Student: The target is a NUDIX domain-containing protein from Clostridia, possibly just one domain of it. Its sequence is MVQVAFYDRAEDSVYKFAVIGAKKDGRWLLCRHGKRNTWECPGGHREAGERIEDTAKRELFEETGAETYVLHPVCAYSCMRNGGEASFGMLYFAQIESLGILPDYEIAEVKCFDELPKEREFWTYPDIQPYLIEKLDSFIEKGLAKE

The starting design, a 94-residue minibinder, is GPSAARERLLALLLEALATRPRMRRDAREALGGRPERDPLRFLRVAGRGARFAYRSGEEERAREMAALIREVVPENYPDVDPALLAWYLDPVPI

Predicted structure:
Amino acid sequence: MVQVAFYDRAEDSVYKFAVIGAKKDGRWLLCRHGKRNTWECPGGHREAGERIEDTAKRELFEETGAETYVLHPVCAYSCMRNGGEASFGMLYFAQIESLGILPDYEIAEVKCFDELPKEREFWTYPDIQPYLIEKLDSFIEKGLAKE
Amino acid sequence: GPSAARERLLALLLEALATRPRMRRDAREALGGRPERDPLRFLRVAGRGARFAYRSGEEERAREMAALIREVVPENYPDVDPALLAWYLDPVPI
């Protein structure tokens, strides 16, 4: 079981991974990893020498082929397996303007969804990413309310 | 030795990455023949392969790859911080 907690922000050095909620033309853009039947938000592990925003931009390109977009930091979050140490990630929201060809890395397929199922079988990370979507929905609603 | 660990790591990477030609090519370039000079490139290539195995549900294979990376790095790249390496290699759900 994985426990998730949310935070406003952390020091850059703490973040191990970035996850990006991406939308294009009002629809969520999700990824299917190689051999899986499940879907996940684009994202991945920080690499040596990167700031966490660099990780987010690299993973967004690698996992969707996104070429132009607007990227917004949303919040920090932590994931903890039962009995383990917490790992910290940064959640981003991306408004995708254009996509190129999907690079030949981990992702076998990118697909747009009007709505995201809550069923556990849909998600690669059912104990994590549905809750990230809730945070993203709230972030987007607050942005629209401010306009 | 370090050459043997690197050769075994490459073999595991090529098996795990069978459906990913670009990643396989990168693995051969970074781990085949002479040791990769840049520790960052080695970590990116080998680490990505191990994480790919983990995200594919092959946790035992990923653990073996991580162990081999931990064997290769101190010998080939002695300036890499062991604590940072452990942090970098820890598999996490996202």

What is the site like?

Tutor: It mixes acidic residues (Glu40, Glu62, Glu63, Glu106), basic ones (Lys16, Lys35, Arg81) and hydrophobic ones (Phe17, Val19, Tyr125). All structures and binding effects here are computed, not measured. Mutated residues are the binder's and their partners the target's. Each mutant is compared with the baseline, the best design so far.

Student: Arg22 touches Asp104 and Tyr105, while Ser56 grazes His33 and Arg36. Is R22K/S56P favourable?

Tutor: It is predicted to be very unfavourable, with no reliable placement on the target. Proline may disrupt helix 3, but the two effects can't be separated.

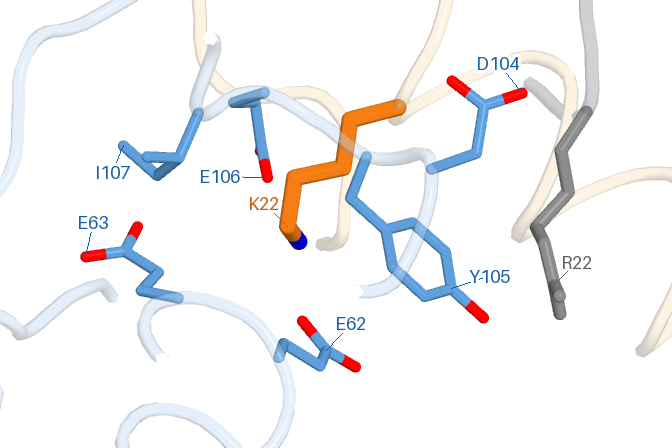
R22K, overlaid on the earlier pose near Asp104 and Tyr105, with the old side chain gray, the new orange and target residues blue. Each close-up shows one of several predicted models, with close polar atoms joined by dashes; the text goes by what most predictions agree on, which may be fewer bonds.

Student: Tyr54 hydrogen-bonds to Arg81. Does binding rise after Y54N?

Tutor: No, predicted binding stays about flat, so the baseline stands. Asn54 only brushes Arg36, suggesting the Arg81 bond is dispensable.

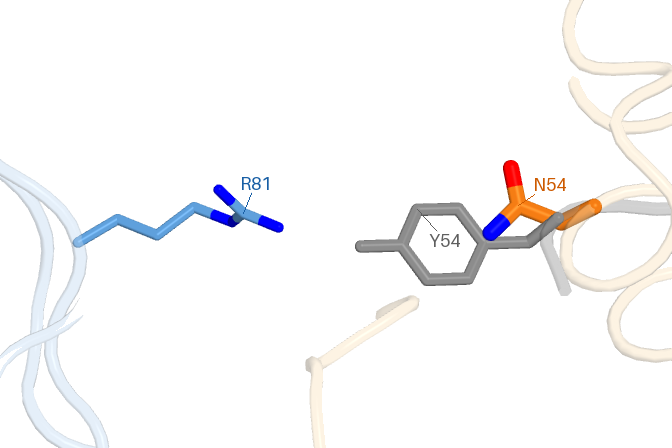
Y54N with target Arg81.

Student: Arg44 rests against Glu47, and Pro93 against Val2, Tyr125 and Ile128. Does R44K/P93A make the binder less sticky?

Tutor: Yes, it is predicted to be less sticky. Its pose is too uncertain for contacts to explain why.

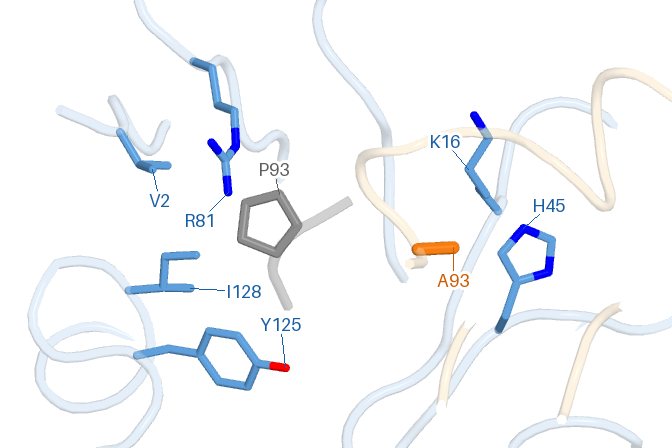
P93A, overlaid on the earlier pose near Val2, Tyr125 and Ile128.

Student: Phe52, in helix 3, lies against His33 and Glu106. What does F52K do to affinity?

Tutor: It raises predicted affinity and becomes the baseline. Lys52 forms salt bridges with Glu62 and Glu106, so a positive charge probably suits this acidic patch better than an aromatic ring.

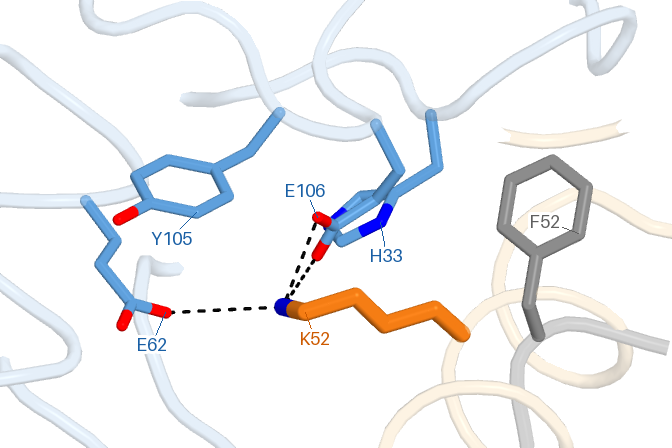
F52K with His33, Glu62 and Glu106.

Student: Arg20, in a loop, contacts Asp104 and Tyr105. Arg55, in helix 3, pairs with Glu40 and Glu63 and bonds to His33 and Gly43. Is R20E/R55Q favourable?

Tutor: It is strongly unfavourable in the prediction. Gln55 keeps only a backbone bond to Arg36, and Glu20 sits near Glu106. Lost attraction and new repulsion may both contribute.

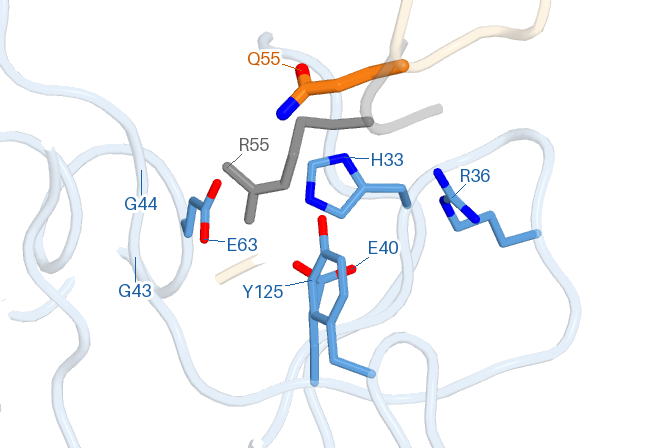
R55Q with Arg36, Glu40 and Glu63.

Student: And R55Q alone, at that same arginine between Glu40 and Glu63: does binding rise?

Tutor: No, modelled binding falls, though less steeply, implying that R20E adds harm of its own. Gln55 touches His33 and Arg36, but a neutral amide cannot form salt bridges.

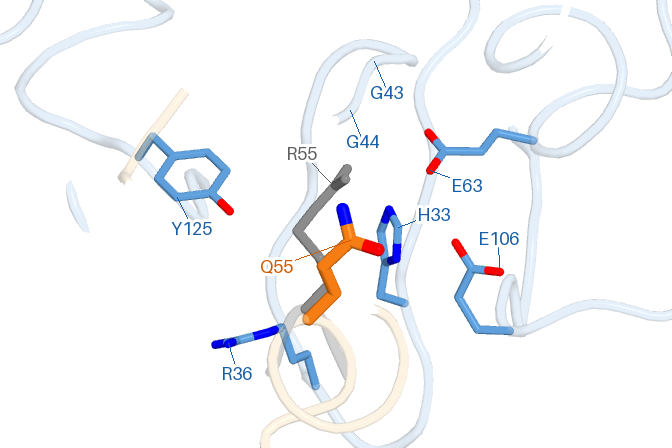
R55Q with His33, Arg36 and Glu63.

Student: Val92, in the tail loop, touches Lys16, Phe17 and Ser87. Is V92D less sticky?

Tutor: No, it is predicted to be about equally sticky, and isn't kept. Asp92 still touches Phe17, pairs with Lys16 and hydrogen-bonds to Ser87, perhaps offsetting the cost of taking a charge out of water.

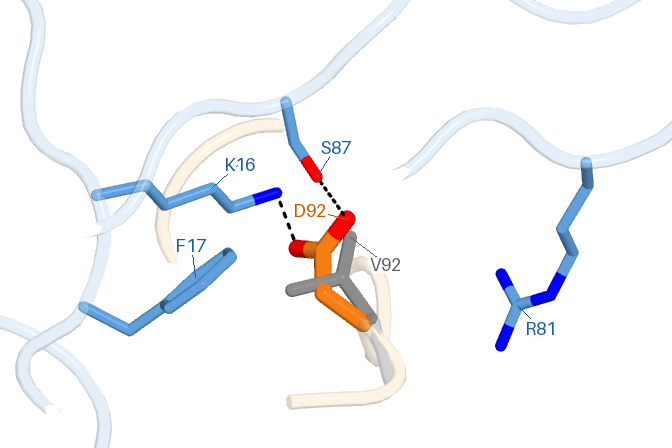
V92D with Lys16, Phe17 and Ser87.

Student: Glu7, in helix 1, has no lasting target contact, and Leu40, in helix 3, leans on Ala48. What does E7Q/L40M do to affinity?

Tutor: It raises computed affinity, and both mutations are kept. Gln7 still has no steady partner and Met40 only skims Ala48, so the contacts offer no clear explanation.

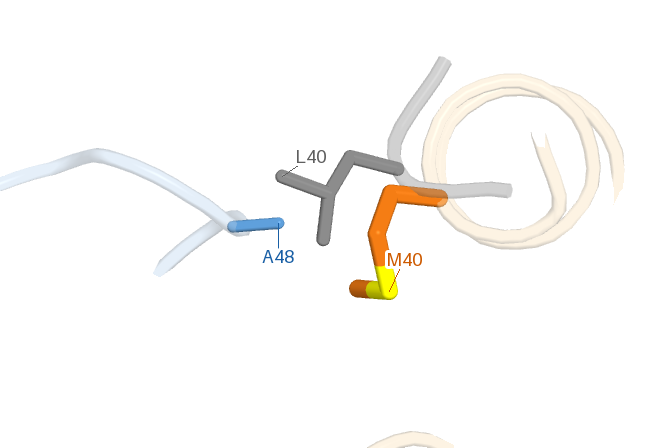
L40M with target Ala48.

Student: Ser56 lightly touches His33 through Arg36, and Asp90 pairs with Lys16 and Arg81. Is S56Y/D90E favourable?

Tutor: It is predicted to be highly unfavourable. Tyr56 bonds to His33, but binder Arg55 stops doing so, and Glu90 keeps only Lys16. Either crowding by the ring or the lost Arg81 pairing could be responsible.

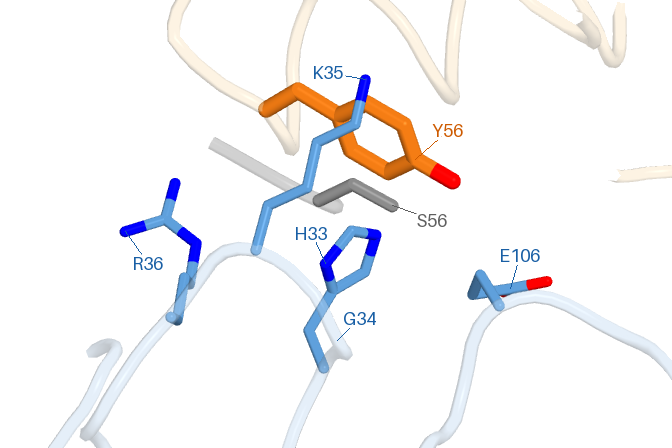
S56Y with His33, Lys35 and Arg36.

Student: Does binding rise after S56A, at that same loosely touching serine?

Tutor: Yes, predicted binding rises, making this the baseline. Ala56 settles against Lys35, and binder Arg20 gains a salt bridge with Glu62. A small, helix-friendly side chain plausibly fits this spot best.

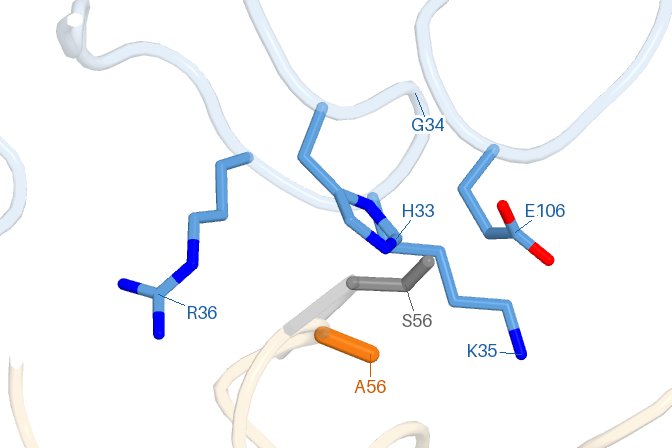
S56A with His33, Lys35 and Arg36.

Student: Arg20 now pairs with Glu62 and Glu106 and rests on Tyr105. Is R20W less sticky?

Tutor: Yes, less sticky in the model. Trp20 touches the same residues and hydrogen-bonds to Glu106, but that apparently cannot replace the charge.

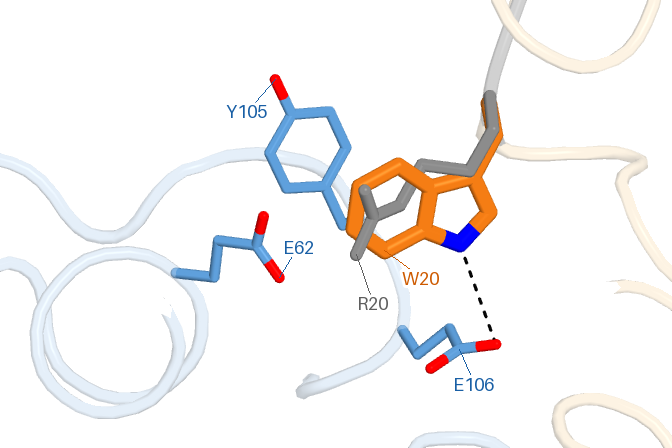
R20W with Glu62, Tyr105 and Glu106.

Student: Tyr54 bonds to Arg36 and Arg81, while Pro93 touches Val2, Arg81, Tyr125 and Ile128. What does Y54N/P93E do to affinity?

Tutor: It raises predicted affinity, and both carry forward. Asn54 keeps the backbone bond to Arg36, while Glu93 pairs with Arg81 and stays against Tyr125. Y54N alone looks neutral on an earlier baseline, which points to the new salt bridge without proving it.

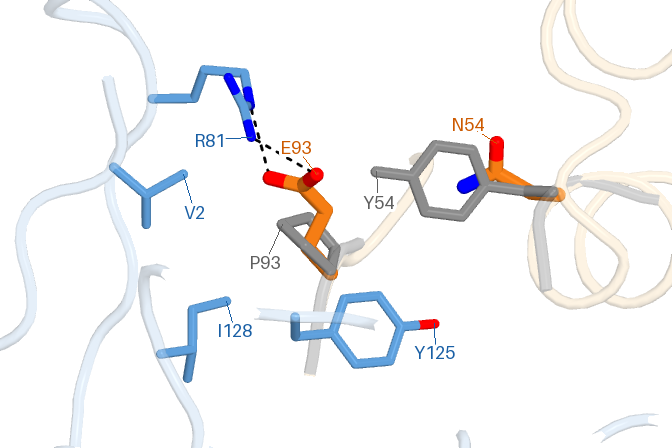
P93E and Y54N, with Arg81 and Tyr125.

Student: Arg55 now bonds to Gly43 and Tyr125, besides pairing with Glu40 and Glu63. Is R55M favourable?

Tutor: The prediction is sharply unfavourable. Met55 lies against His33 and keeps the Arg36 backbone bond, but loses the rest. Length without charge seems insufficient.

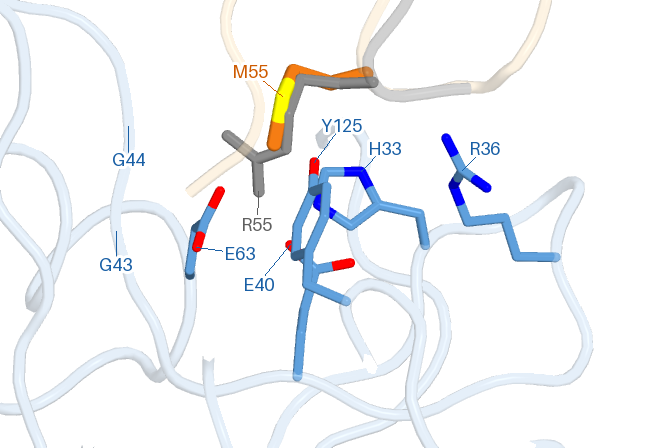
R55M with His33, Glu40 and Glu63.

Student: Arg20 pairs with Glu62 and Glu106, and Glu93 with Arg81. Does binding rise after R20P/E93P?

Tutor: No, computed binding falls steeply. Pro20 touches only Tyr105, and Pro93 lies against Arg81, Tyr125 and Ile128. Both positions lose their salt bridges, so either could contribute.

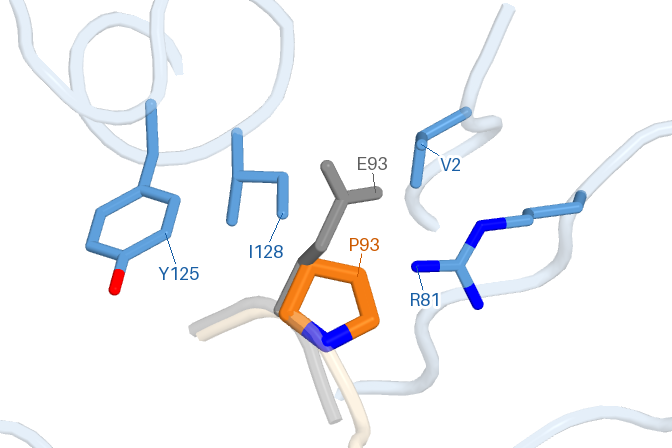
E93P with Arg81, Tyr125 and Ile128.

Student: With R20S alone at that arginine beside Glu62 and Glu106, is the binder less sticky?

Tutor: Yes, it is predicted to be far less sticky. Ser20 touches Tyr105 and bonds to Asp104's backbone, but leaves the glutamates. As with tryptophan, missing charge is the likely problem, and serine also lacks reach.

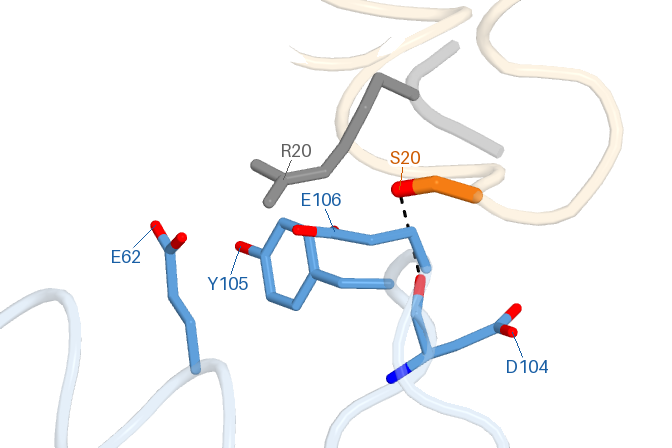
R20S with Glu62, Asp104, Tyr105 and Glu106.

Student: Back to Arg55 and its partners Glu40 and Glu63. What does R55Y do to affinity?

Tutor: It greatly lowers predicted affinity. Tyr55 rests on His33 and keeps the Arg36 backbone bond, but its hydroxyl seems no substitute for arginine's charged tip.

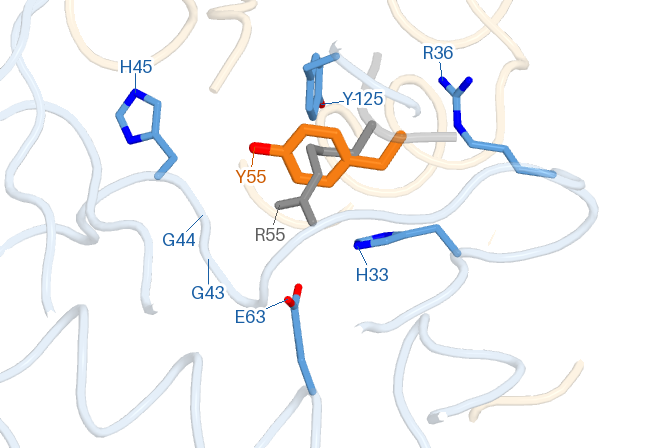
R55Y with His33, Arg36 and Glu63.

Student: Next to that same Arg55, Ala56 touches Lys35. Is R55L/A56S favourable?

Tutor: It is very unfavourable in the model. Leu55 retains only the Arg36 backbone bond, and Ser56 just brushes Arg36. Both probably hurt, given the single mutants at these positions.

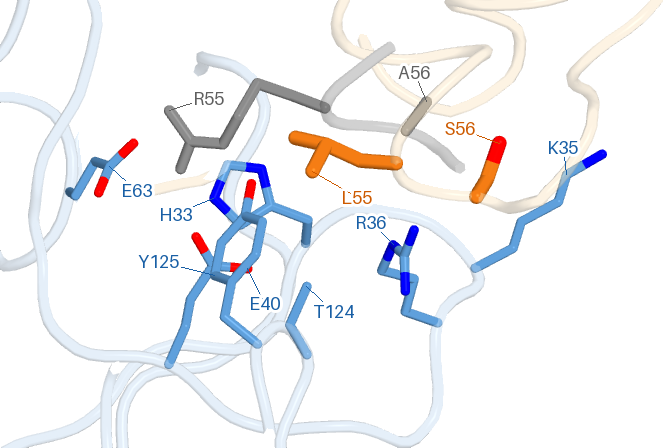
R55L and A56S with Lys35, Arg36, Glu40 and Glu63.

Student: The terminal Ile94 nestles against Phe17, Val19, Gly43 and Tyr125, its backbone bonded to Tyr77 and Gln129. Does binding rise after I94E?

Tutor: No, predicted binding drops sharply. Glu94 keeps the backbone bonds but leaves Val19 and sits near Glu40. A largely hydrophobic pocket beside an acid probably resists a negative charge.

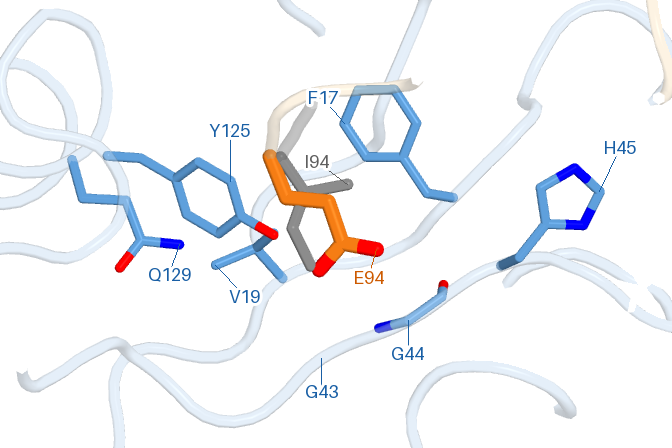
I94E with Phe17, Val19 and Tyr125.

Student: Which design is best overall?

Tutor: The one carrying E7Q/L40M/F52K/Y54N/S56A/P93E, with a confidently modelled interface and far better predicted binding than the start. Its sequence is GPSAARQRLLALLLEALATRPRMRRDAREALGGRPERDPMRFLRVAGRGARKANRAGEEERAREMAALIREVVPENYPDVDPALLAWYLDPVEI

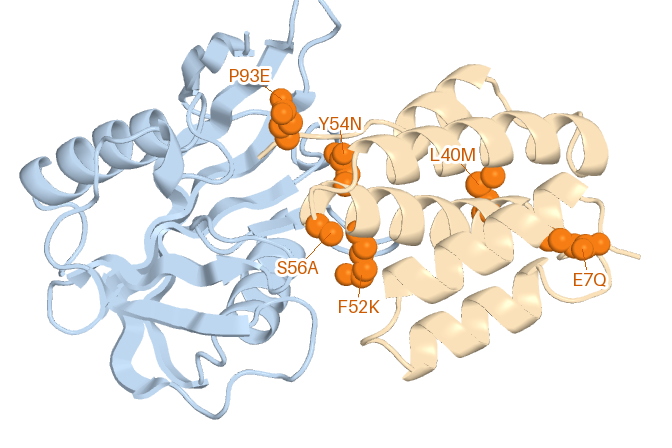
The final complex, with the target pale blue, the binder pale orange and changed side chains as orange spheres.

Student: So what does this target want from a binder?

Tutor: The predictions favour positive charge facing its acidic patches: Arg55 at Glu40 and Glu63, Arg20 at Glu62 and Glu106, and Lys52 at Glu106. They favour a small alanine at binder position 56 against Lys35, and hydrophobic Ile94 in the pocket lined by Phe17, Val19 and Tyr125. Less certainly, they favour acids in the binder's tail, with Asp90 facing Lys16 and Glu93 facing Arg81. Binder positions 54 and 92 look more tolerant.

Avoid uncharged replacements for Arg20 or Arg55, and acids at binder positions 20 or 94. Proline or bulk at 56 is also suspect, although each appears only alongside another mutation.